Scientist: Our target is a phage tail protein from Clostridium, possibly just one domain of it, and the binder is an 89-residue minibinder. The two sequences are these.
Target: MNDIWISTLDRKEVLQFPWLPPQLPSYEQIGSDEEFETFNNGTYLLQGSVNNFGFELTGKLPQKAYAFNKSSFENTDKIISLLIRARRKNFAIRFVSSVNNKEVMNLVMAVGGFAYSYDKVGNVIYTATLKQWKVFE
Starting binder: HNFTLKEVLKYTLPEINDQYEQMISDYKDGKESKKEVNKETKKLLRVLKKIKKKKEGNFSEILLDELIEFVQETAEEYGFDVSDVDDDN

Modelled complex:
Amino acid sequence: MNDIWISTLDRKEVLQFPWLPPQLPSYEQIGSDEEFETFNNGTYLLQGSVNNFGFELTGKLPQKAYAFNKSSFENTDKIISLLIRARRKNFAIRFVSSVNNKEVMNLVMAVGGFAYSYDKVGNVIYTATLKQWKVFE
Amino acid sequence: HNFTLKEVLKYTLPEINDQYEQMISDYKDGKESKKEVNKETKKLLRVLKKIKKKKEGNFSEILLDELIEFVQETAEEYGFDVSDVDDDN
């Protein structure tokens, strides 16, 4: 199963996306896969080696029950609310994606931008810009 | 900018948010007076709270609450007086 989750860092809000975007985010690094040291080791390597990793998430979210929803459509407005709040109040969220039941991305992200609108049937169209959160000591 | 109930009900929540942000941007650029922006901020806040209370339109309660909070926080940030907005009947 492919899934996307977002949460607050304290996990008081944990939200599964009811619909996946047509393209799941991936790391754009061939050499950085070597053994995870440059990627998983923390803030200094991310600041110096990878630089400003981020991606744009574009998709739709349901406003009603559909048979293929991965989670309740009630998550849609909660996801929008979390992303709006994270952008406006400048707090980090956790972004988790899985492919074939294997976690492939689990990052602390800033919300660099967020916009949404409604399509003709009333479902949500959104664009979110996520940037890896930089940690200060 | 004209945040009456009739005008607000013509738009979606993201459109209302964009209109308010534009008014705030104009204020920051010196294109709108504090007195006028304070007035319109109070009007918008009254209208959004009335919509919530009477459940007018098809607005998401969650996203309506976020917009209400945004307008309140903006008023605090810029020193707009909205203390009498909660005096509805």
How does this design sit?

Colleague: Mostly through its helix 4, which lies along helical residues of the target. There the binder's Ile62 and Leu63 cover target Asp77, Lys78, Ile80 and Ser81, while its Glu66, Glu69 and Glu73 pair with the target's basic Arg85 and Lys89. Phe70 rests on Arg88. At the other edge, the binder's Thr12 and Pro14 lean on strand residues Tyr116 and Tyr118. Two hydrogen bonds, Asn17 to Arg88 and Ser60 to Asp77, complete the picture. All of this, from the structures to every gain or loss we discuss, is calculated, not measured. Each candidate is compared with the baseline, the best design so far, and replaces it only if it comes out ahead.

Scientist: The first candidate pairs S60K with I62T. Ser60 hydrogen-bonds to the target's Asp77, and Ile62 packs against Asp77 and Lys78. What happens?

Colleague: Predicted binding is greatly reduced, and the model no longer places the binder with confidence. Lysine could suit Asp77 by charge, so the likelier problem is threonine, smaller and more polar than isoleucine. The pair was never separated, though.

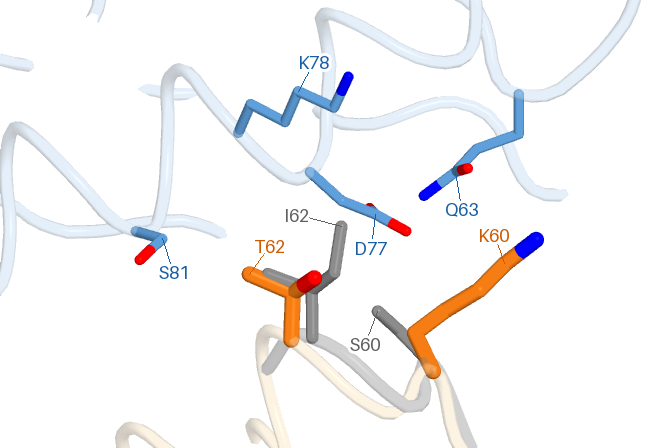
S60K and I62T near target residues Gln63, Asp77, Lys78 and Ser81, with the old side chains in gray, the new ones in orange and the target in blue. These views use one predicted model apiece and draw its polar contacts as dashes; the discussion ignores those that don't recur across predictions.

Scientist: Next, P14F with S60R. Pro14 touches Tyr116 and Tyr118 on the target; Ser60 still holds Asp77.

Colleague: This one lands far below the baseline in the prediction, again without a dependable placement. Both new side chains are much larger than the old ones, so crowding is a plausible cause.

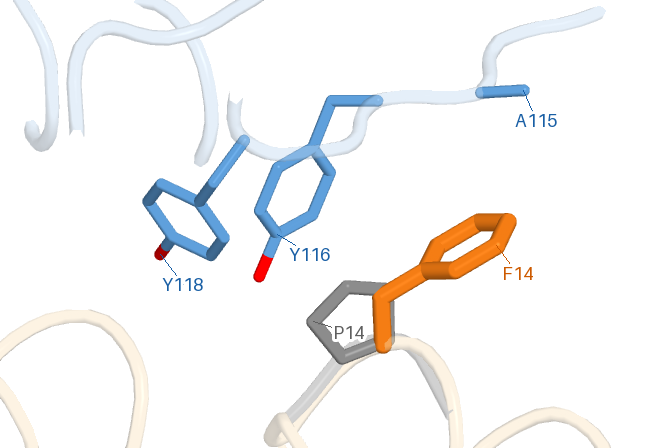
P14F laid onto the earlier design's pose, beside target residues Ala115, Tyr116 and Tyr118.

Scientist: Now F70L and E73R, both on helix 4. Phe70 packs on the target's Arg88, and Glu73 forms a salt bridge with Lys89.

Colleague: The calculation strongly disfavors it, and the interface can't be modelled reliably. E73R probably hurts by setting a positive charge where the target is already positive, though F70L also removes an aromatic ring.

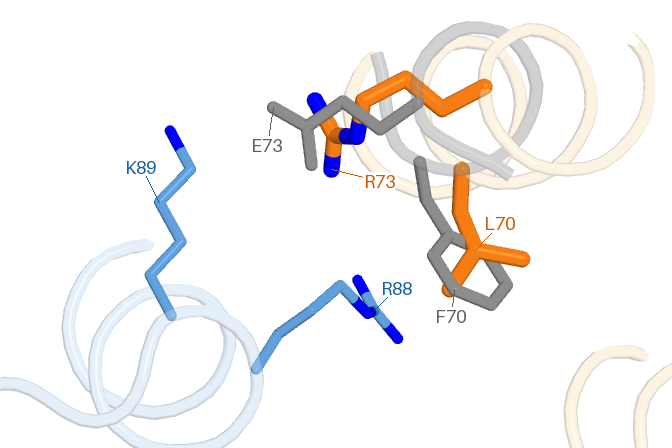
F70L and E73R near target residues Arg88 and Lys89.

Scientist: What about L63Y with E73F? Leu63 is buried among Asp77, Ile80, Ser81 and Tyr116 of the target, and Glu73 pairs with Lys89.

Colleague: It scores far below the baseline, and no trustworthy arrangement emerges. Tyrosine is bulkier than leucine, and phenylalanine has no charge to offer Lys89. Either could contribute.

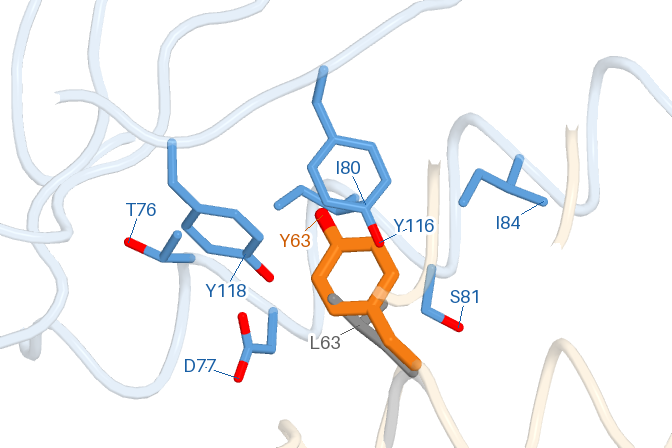
L63Y laid onto the earlier design's pose, near target residues including Asp77, Ile80, Ser81, Ile84 and Tyr116.

Scientist: The next candidate carries N17S and F70Y. Both old residues meet Arg88, Asn17 by a hydrogen bond and Phe70 by packing.

Colleague: Predicted binding is essentially unchanged, so the baseline stays. Tyr70 still packs on Arg88, while Ser17 has no lasting contact with the target. Keeping an aromatic ring over Arg88 may be what preserves the score, and the Asn17 hydrogen bond looks dispensable here.

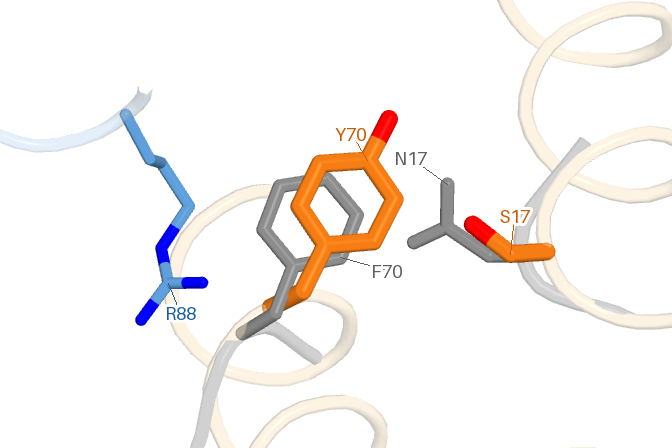
N17S and F70Y around the target's Arg88.

Scientist: Then N17D, I62H and F70Y together. The old residues are the same Asn17 and Phe70 at Arg88, plus Ile62 on Asp77 and Lys78.

Colleague: That comes out behind, by a clear margin, with the binder's position left uncertain. F70Y was tolerated in the previous candidate, and an acid at 17 should suit Arg88 by charge. Suspicion therefore falls on I62H, which swaps a greasy side chain for a more polar one, but this is only an inference.

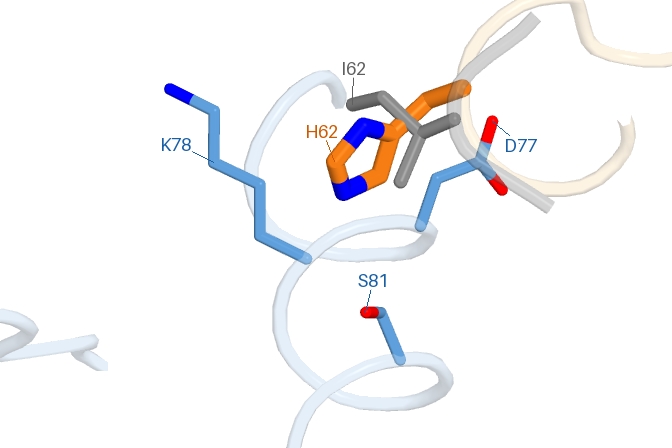
I62H near target residues Asp77, Lys78 and Ser81.

Scientist: How about T12Y and E73W? Thr12 touches the target's Tyr118, and Glu73 bridges to Lys89.

Colleague: Predicted binding is reduced, and the model gives no firm interface to read. Tryptophan lacks the negative charge that answers Lys89, which may matter, but the larger residue at 12 can't be cleared.

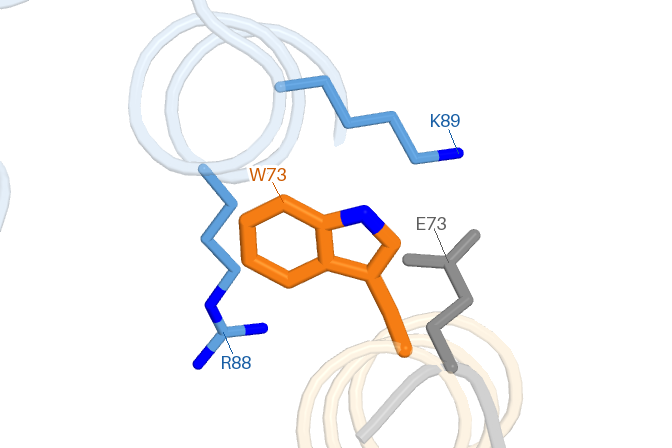
E73W near target residues Arg88 and Lys89.

Scientist: Next come L13G and P14M. Leu13 only grazes Tyr116, whereas Pro14 packs on both Tyr116 and Tyr118.

Colleague: The candidate falls a long way behind in the prediction, and its pose is unreliable. Glycine and methionine are both more flexible than what they replace, so this end of helix 2 may lose its firm shape.

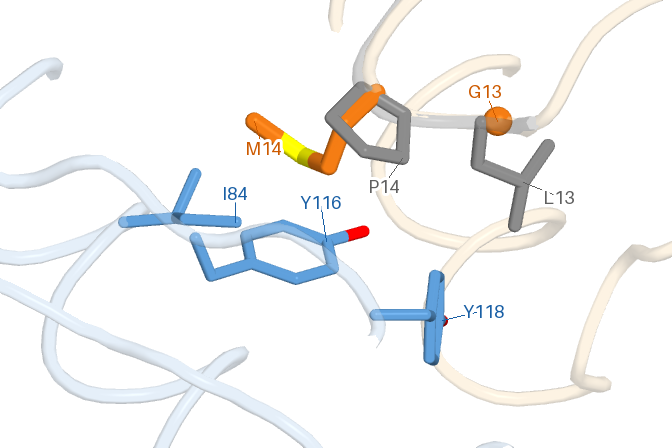
L13G and P14M laid onto the earlier design's pose, near target residues Ile84, Tyr116 and Tyr118.

Scientist: Consider N38K with F70H. Asn38, on helix 3, has no steady contact with the target; Phe70 packs on Arg88.

Colleague: Here the candidate scores above the baseline, so both changes are carried forward. His70 still packs on Arg88, and Lys38 touches nothing on the target. Histidine keeps an aromatic ring in place while being more polar, which may suit a charged neighbor, but N38K could share the credit.

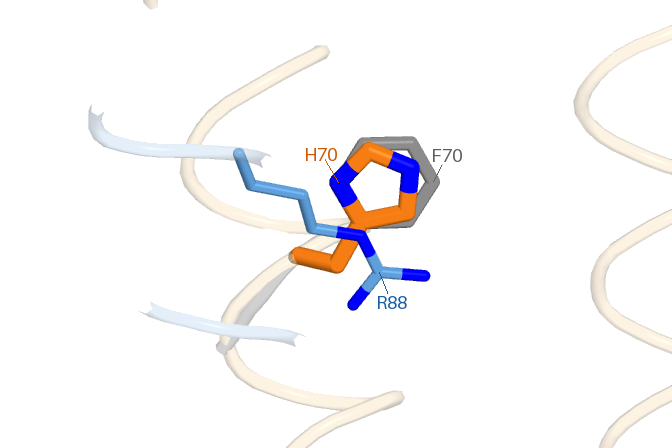
F70H against the target's Arg88.

Scientist: On that new baseline, try P14S, L63R and E73D. Pro14 sits on the two tyrosines, Leu63 on Asp77, Ile80, Ser81 and Tyr116, and Glu73 pairs with Lys89.

Colleague: It is heavily disfavored by the calculation, with no settled pose. E73D at least keeps the negative charge. L63R is the more obvious suspect, since it puts a long, charged chain where a greasy one was packed, and P14S also gives up bulk.

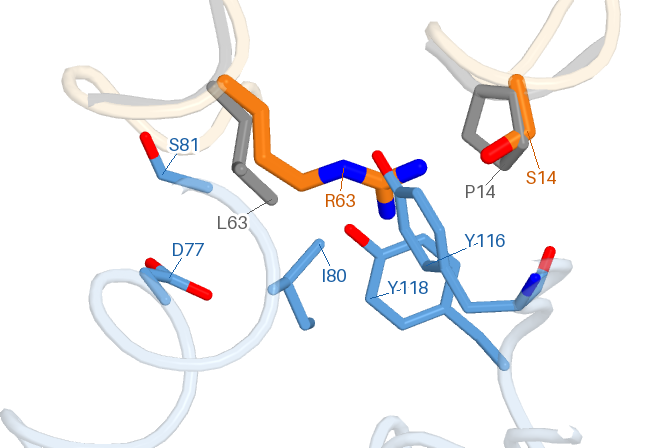
P14S and L63R laid onto the earlier design's pose, near target residues Asp77, Ile80, Ser81, Tyr116 and Tyr118.

Scientist: And E73D with T74D and F80W? Glu73 bridges to Lys89, while Thr74 and Phe80 have no steady contact with the target.

Colleague: Predicted binding is improved, and all three changes join the baseline. Asp73 now pairs with Arg88 instead of Lys89, and Glu66 gains packing on Ile84. Asp74 and Trp80 make no steady contact. The shorter acid still finds a positive partner, which may help, but the three were never tested apart.

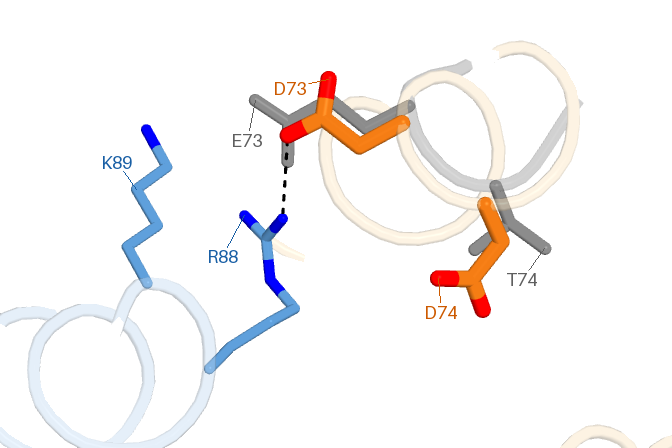
E73D and T74D near target residues Arg88 and Lys89.

Scientist: Now P14V, E66K and E69K. Pro14 holds the tyrosines. In the current baseline, Glu66 packs on Ile84 and Arg85 and bridges to Arg88, and Glu69 bridges to Lys89.

Colleague: The prediction drops sharply and the complex loses its defined placement. Two acids facing basic target residues become two lysines, so charge repulsion is the natural reading, with P14V a possible accomplice.

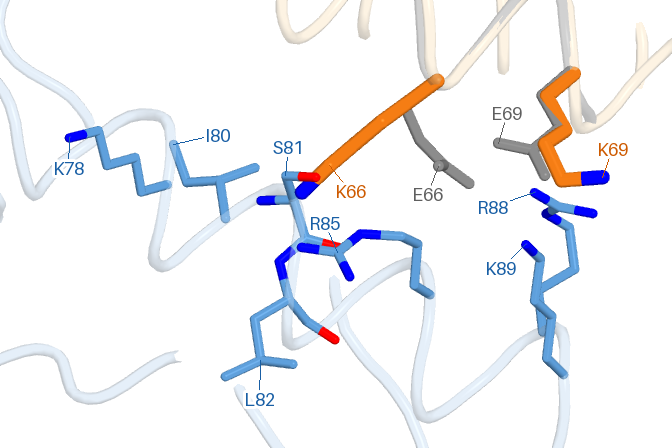
E66K and E69K laid onto the earlier design's pose, near target residues including Ile80, Arg85, Arg88 and Lys89.

Scientist: What do P14W, S60R and I62Q do? The residues replaced contact Tyr116 and Tyr118, Asp77, and Asp77 with Lys78, in that order.

Colleague: They leave the candidate far below the baseline, and the model can't settle the interface. Tryptophan is much bulkier than proline, and glutamine more polar than isoleucine. Nothing here tells us which costs more.

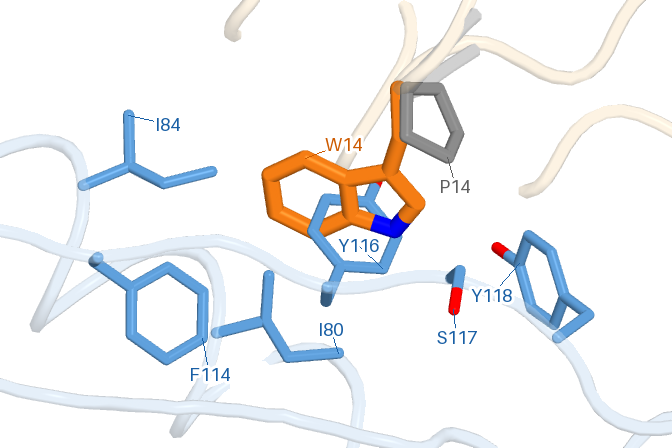
P14W laid onto the earlier design's pose, near target residues including Ile80, Ile84, Tyr116 and Tyr118.

Scientist: Take T12I, P14I and D73E. Thr12 packs on Tyr118, Pro14 on Tyr116 and Tyr118, and Asp73 bridges to Arg88.

Colleague: Predicted binding is again much reduced, without a confident arrangement. D73E retains the charge, so the loss may lie more with the strand-facing pair. Isoleucine is greasy like proline but lacks its rigid ring.

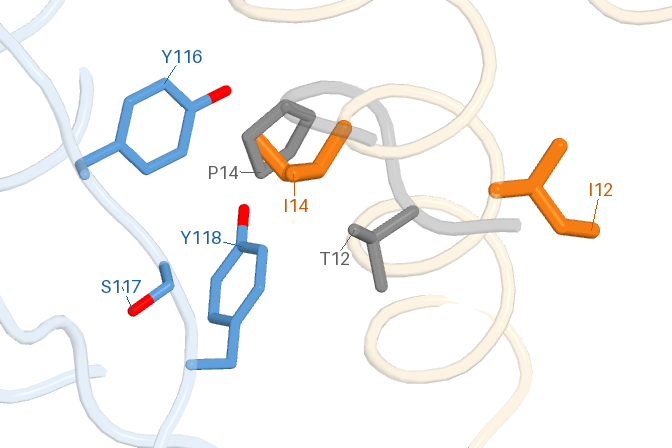
T12I and P14I laid onto the earlier design's pose, near target residues Tyr116, Ser117 and Tyr118.

Scientist: Next, Q19R and L67Q. Neither Gln19 on helix 2 nor Leu67 on helix 4 has a steady contact with the target.

Colleague: The candidate comes out ahead in the prediction, and both changes are kept. Yet Arg19 and Gln67 don't touch the target steadily either, so the contacts offer no explanation for the gain.

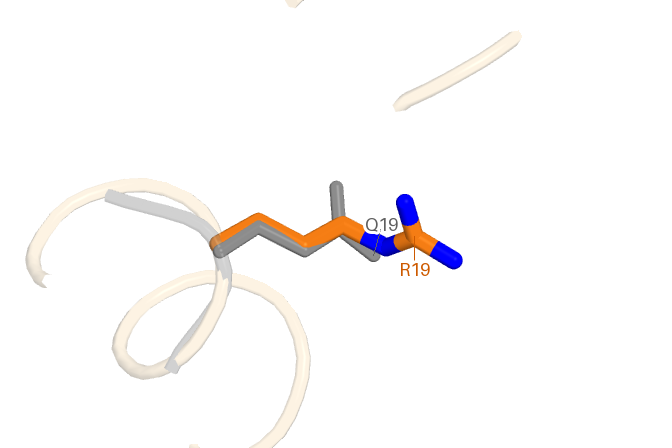
Q19R, with no target residue close enough to be drawn.

Scientist: How do L13W, P14E and L63I fare? Leu13 is at the fringe near Tyr116, Pro14 packs on the two tyrosines, and Leu63 fills its place by Asp77, Ile80, Ser81 and Tyr116.

Colleague: Very poorly in the calculation, and no pose can be trusted. L63I stays greasy but branches differently, L13W adds bulk, and P14E puts a charge where proline packed on the tyrosines. That last change is perhaps the harshest, though it isn't isolated.

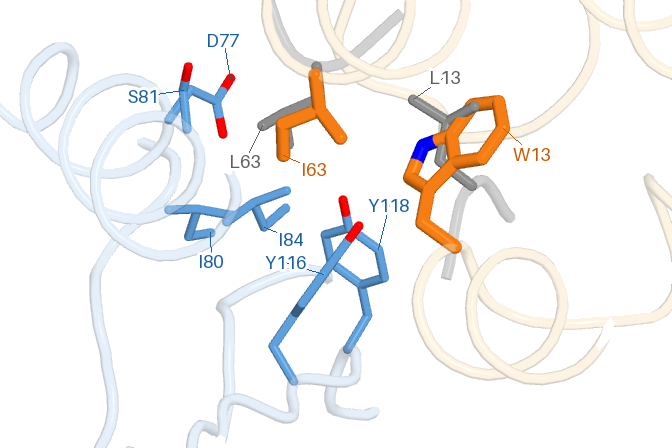
L13W and L63I near target residues including Asp77, Ile80, Ser81, Ile84 and Tyr116.

Scientist: Now D29S, E40D and T41N, on helices 2 and 3. None of the old residues has a steady contact with the target.

Colleague: The score barely moves, so the baseline stands. The new residues don't reach the target either, which fits a neutral result.

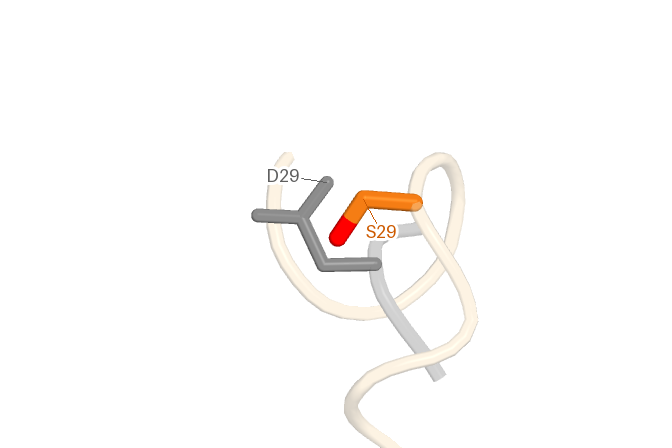
D29S, with no target residue close enough to be drawn.

Scientist: Then I62M with H70N. Ile62 packs on Asp77 and Lys78, and His70 on Arg88.

Colleague: The prediction puts it far behind, although the interface remains readable. Met62 keeps both of Ile62's contacts. Asn70 still packs on Arg88 and adds a hydrogen bond to it through its backbone. Asp74 takes over the Arg88 salt bridge from Asp73. These contacts don't account for so large a loss; the missing aromatic ring at 70 is one possibility.

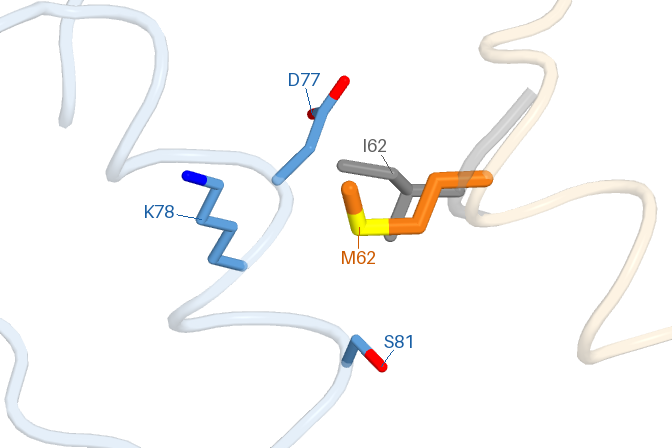
I62M near target residues Asp77, Lys78 and Ser81.

Scientist: And R19Q with H70F? Arg19 has no steady contact with the target, and His70 packs on Arg88.

Colleague: It is strongly disfavored. Phe70 still packs on Arg88, and Asn17 regains a hydrogen bond there, but Asp73 loses its salt bridge with the same arginine. That lost charge pairing may contribute, though R19Q could matter as well.

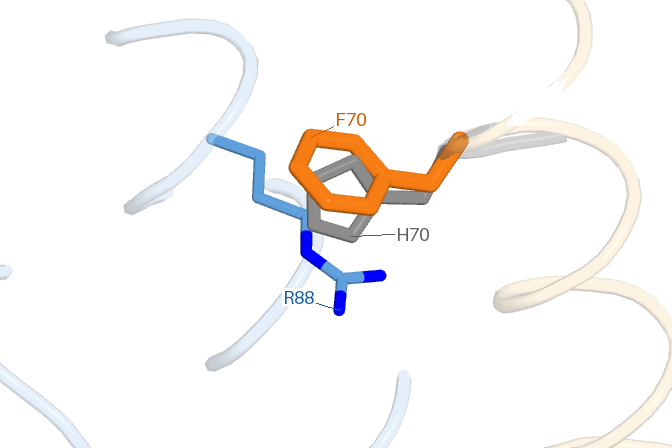
H70F against the target's Arg88.

Scientist: So which design leads, and what does it carry?

Colleague: The baseline that took in Q19R and L67Q. Its other changes from the start are N38K, F70H, E73D, T74D and F80W. It is predicted to be far better than the starting design, with a confident interface.
Final binder: HNFTLKEVLKYTLPEINDRYEQMISDYKDGKESKKEVKKETKKLLRVLKKIKKKKEGNFSEILLDEQIEHVQDDAEEYGWDVSDVDDDN

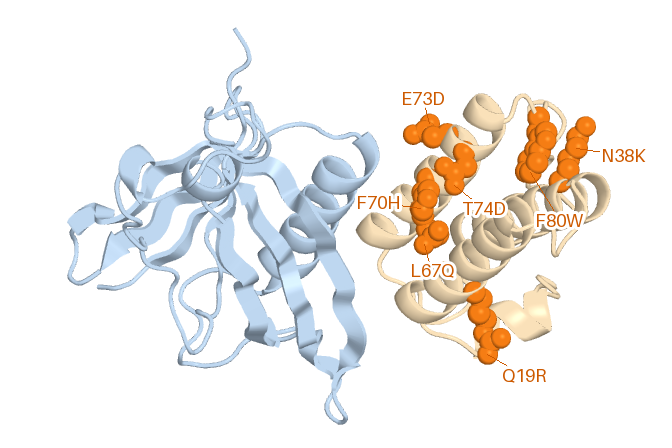
The whole final complex, with the target in pale blue, the binder in pale orange and the side chains that differ from the start as orange spheres.

Scientist: What does this target want from a binder?

Colleague: The predictions favor a helix with a greasy end and an acidic stretch. Ile62 and Leu63 serve the patch around Asp77, Lys78, Ile80, Ser81 and Tyr116. Every replacement tried there came with a loss, even methionine at 62 and isoleucine at 63, so shape may count as well as greasiness.

Scientist: And the charges?

Colleague: Keep acids at 66, 69 and 73, facing Arg85, Arg88 and Lys89. Lysines at 66 and 69, or an arginine at 73, look like changes to avoid. Aspartate at 73 belongs to an improved candidate. At 70, over Arg88, an aromatic residue seems sensible: histidine is in the leading design, and tyrosine was neutral once.

Scientist: What about the strand side?

Colleague: Keep Pro14 against Tyr116 and Tyr118, since all seven substitutes came with large predicted losses, and leave Thr12 small. Ser60 also looks best left alone beside Asp77, as lysine and arginine both appeared in failing candidates. Most of these changes were tested in company, so these are leanings, not proofs. Positions away from the target can still shift the prediction, for reasons the contacts don't show.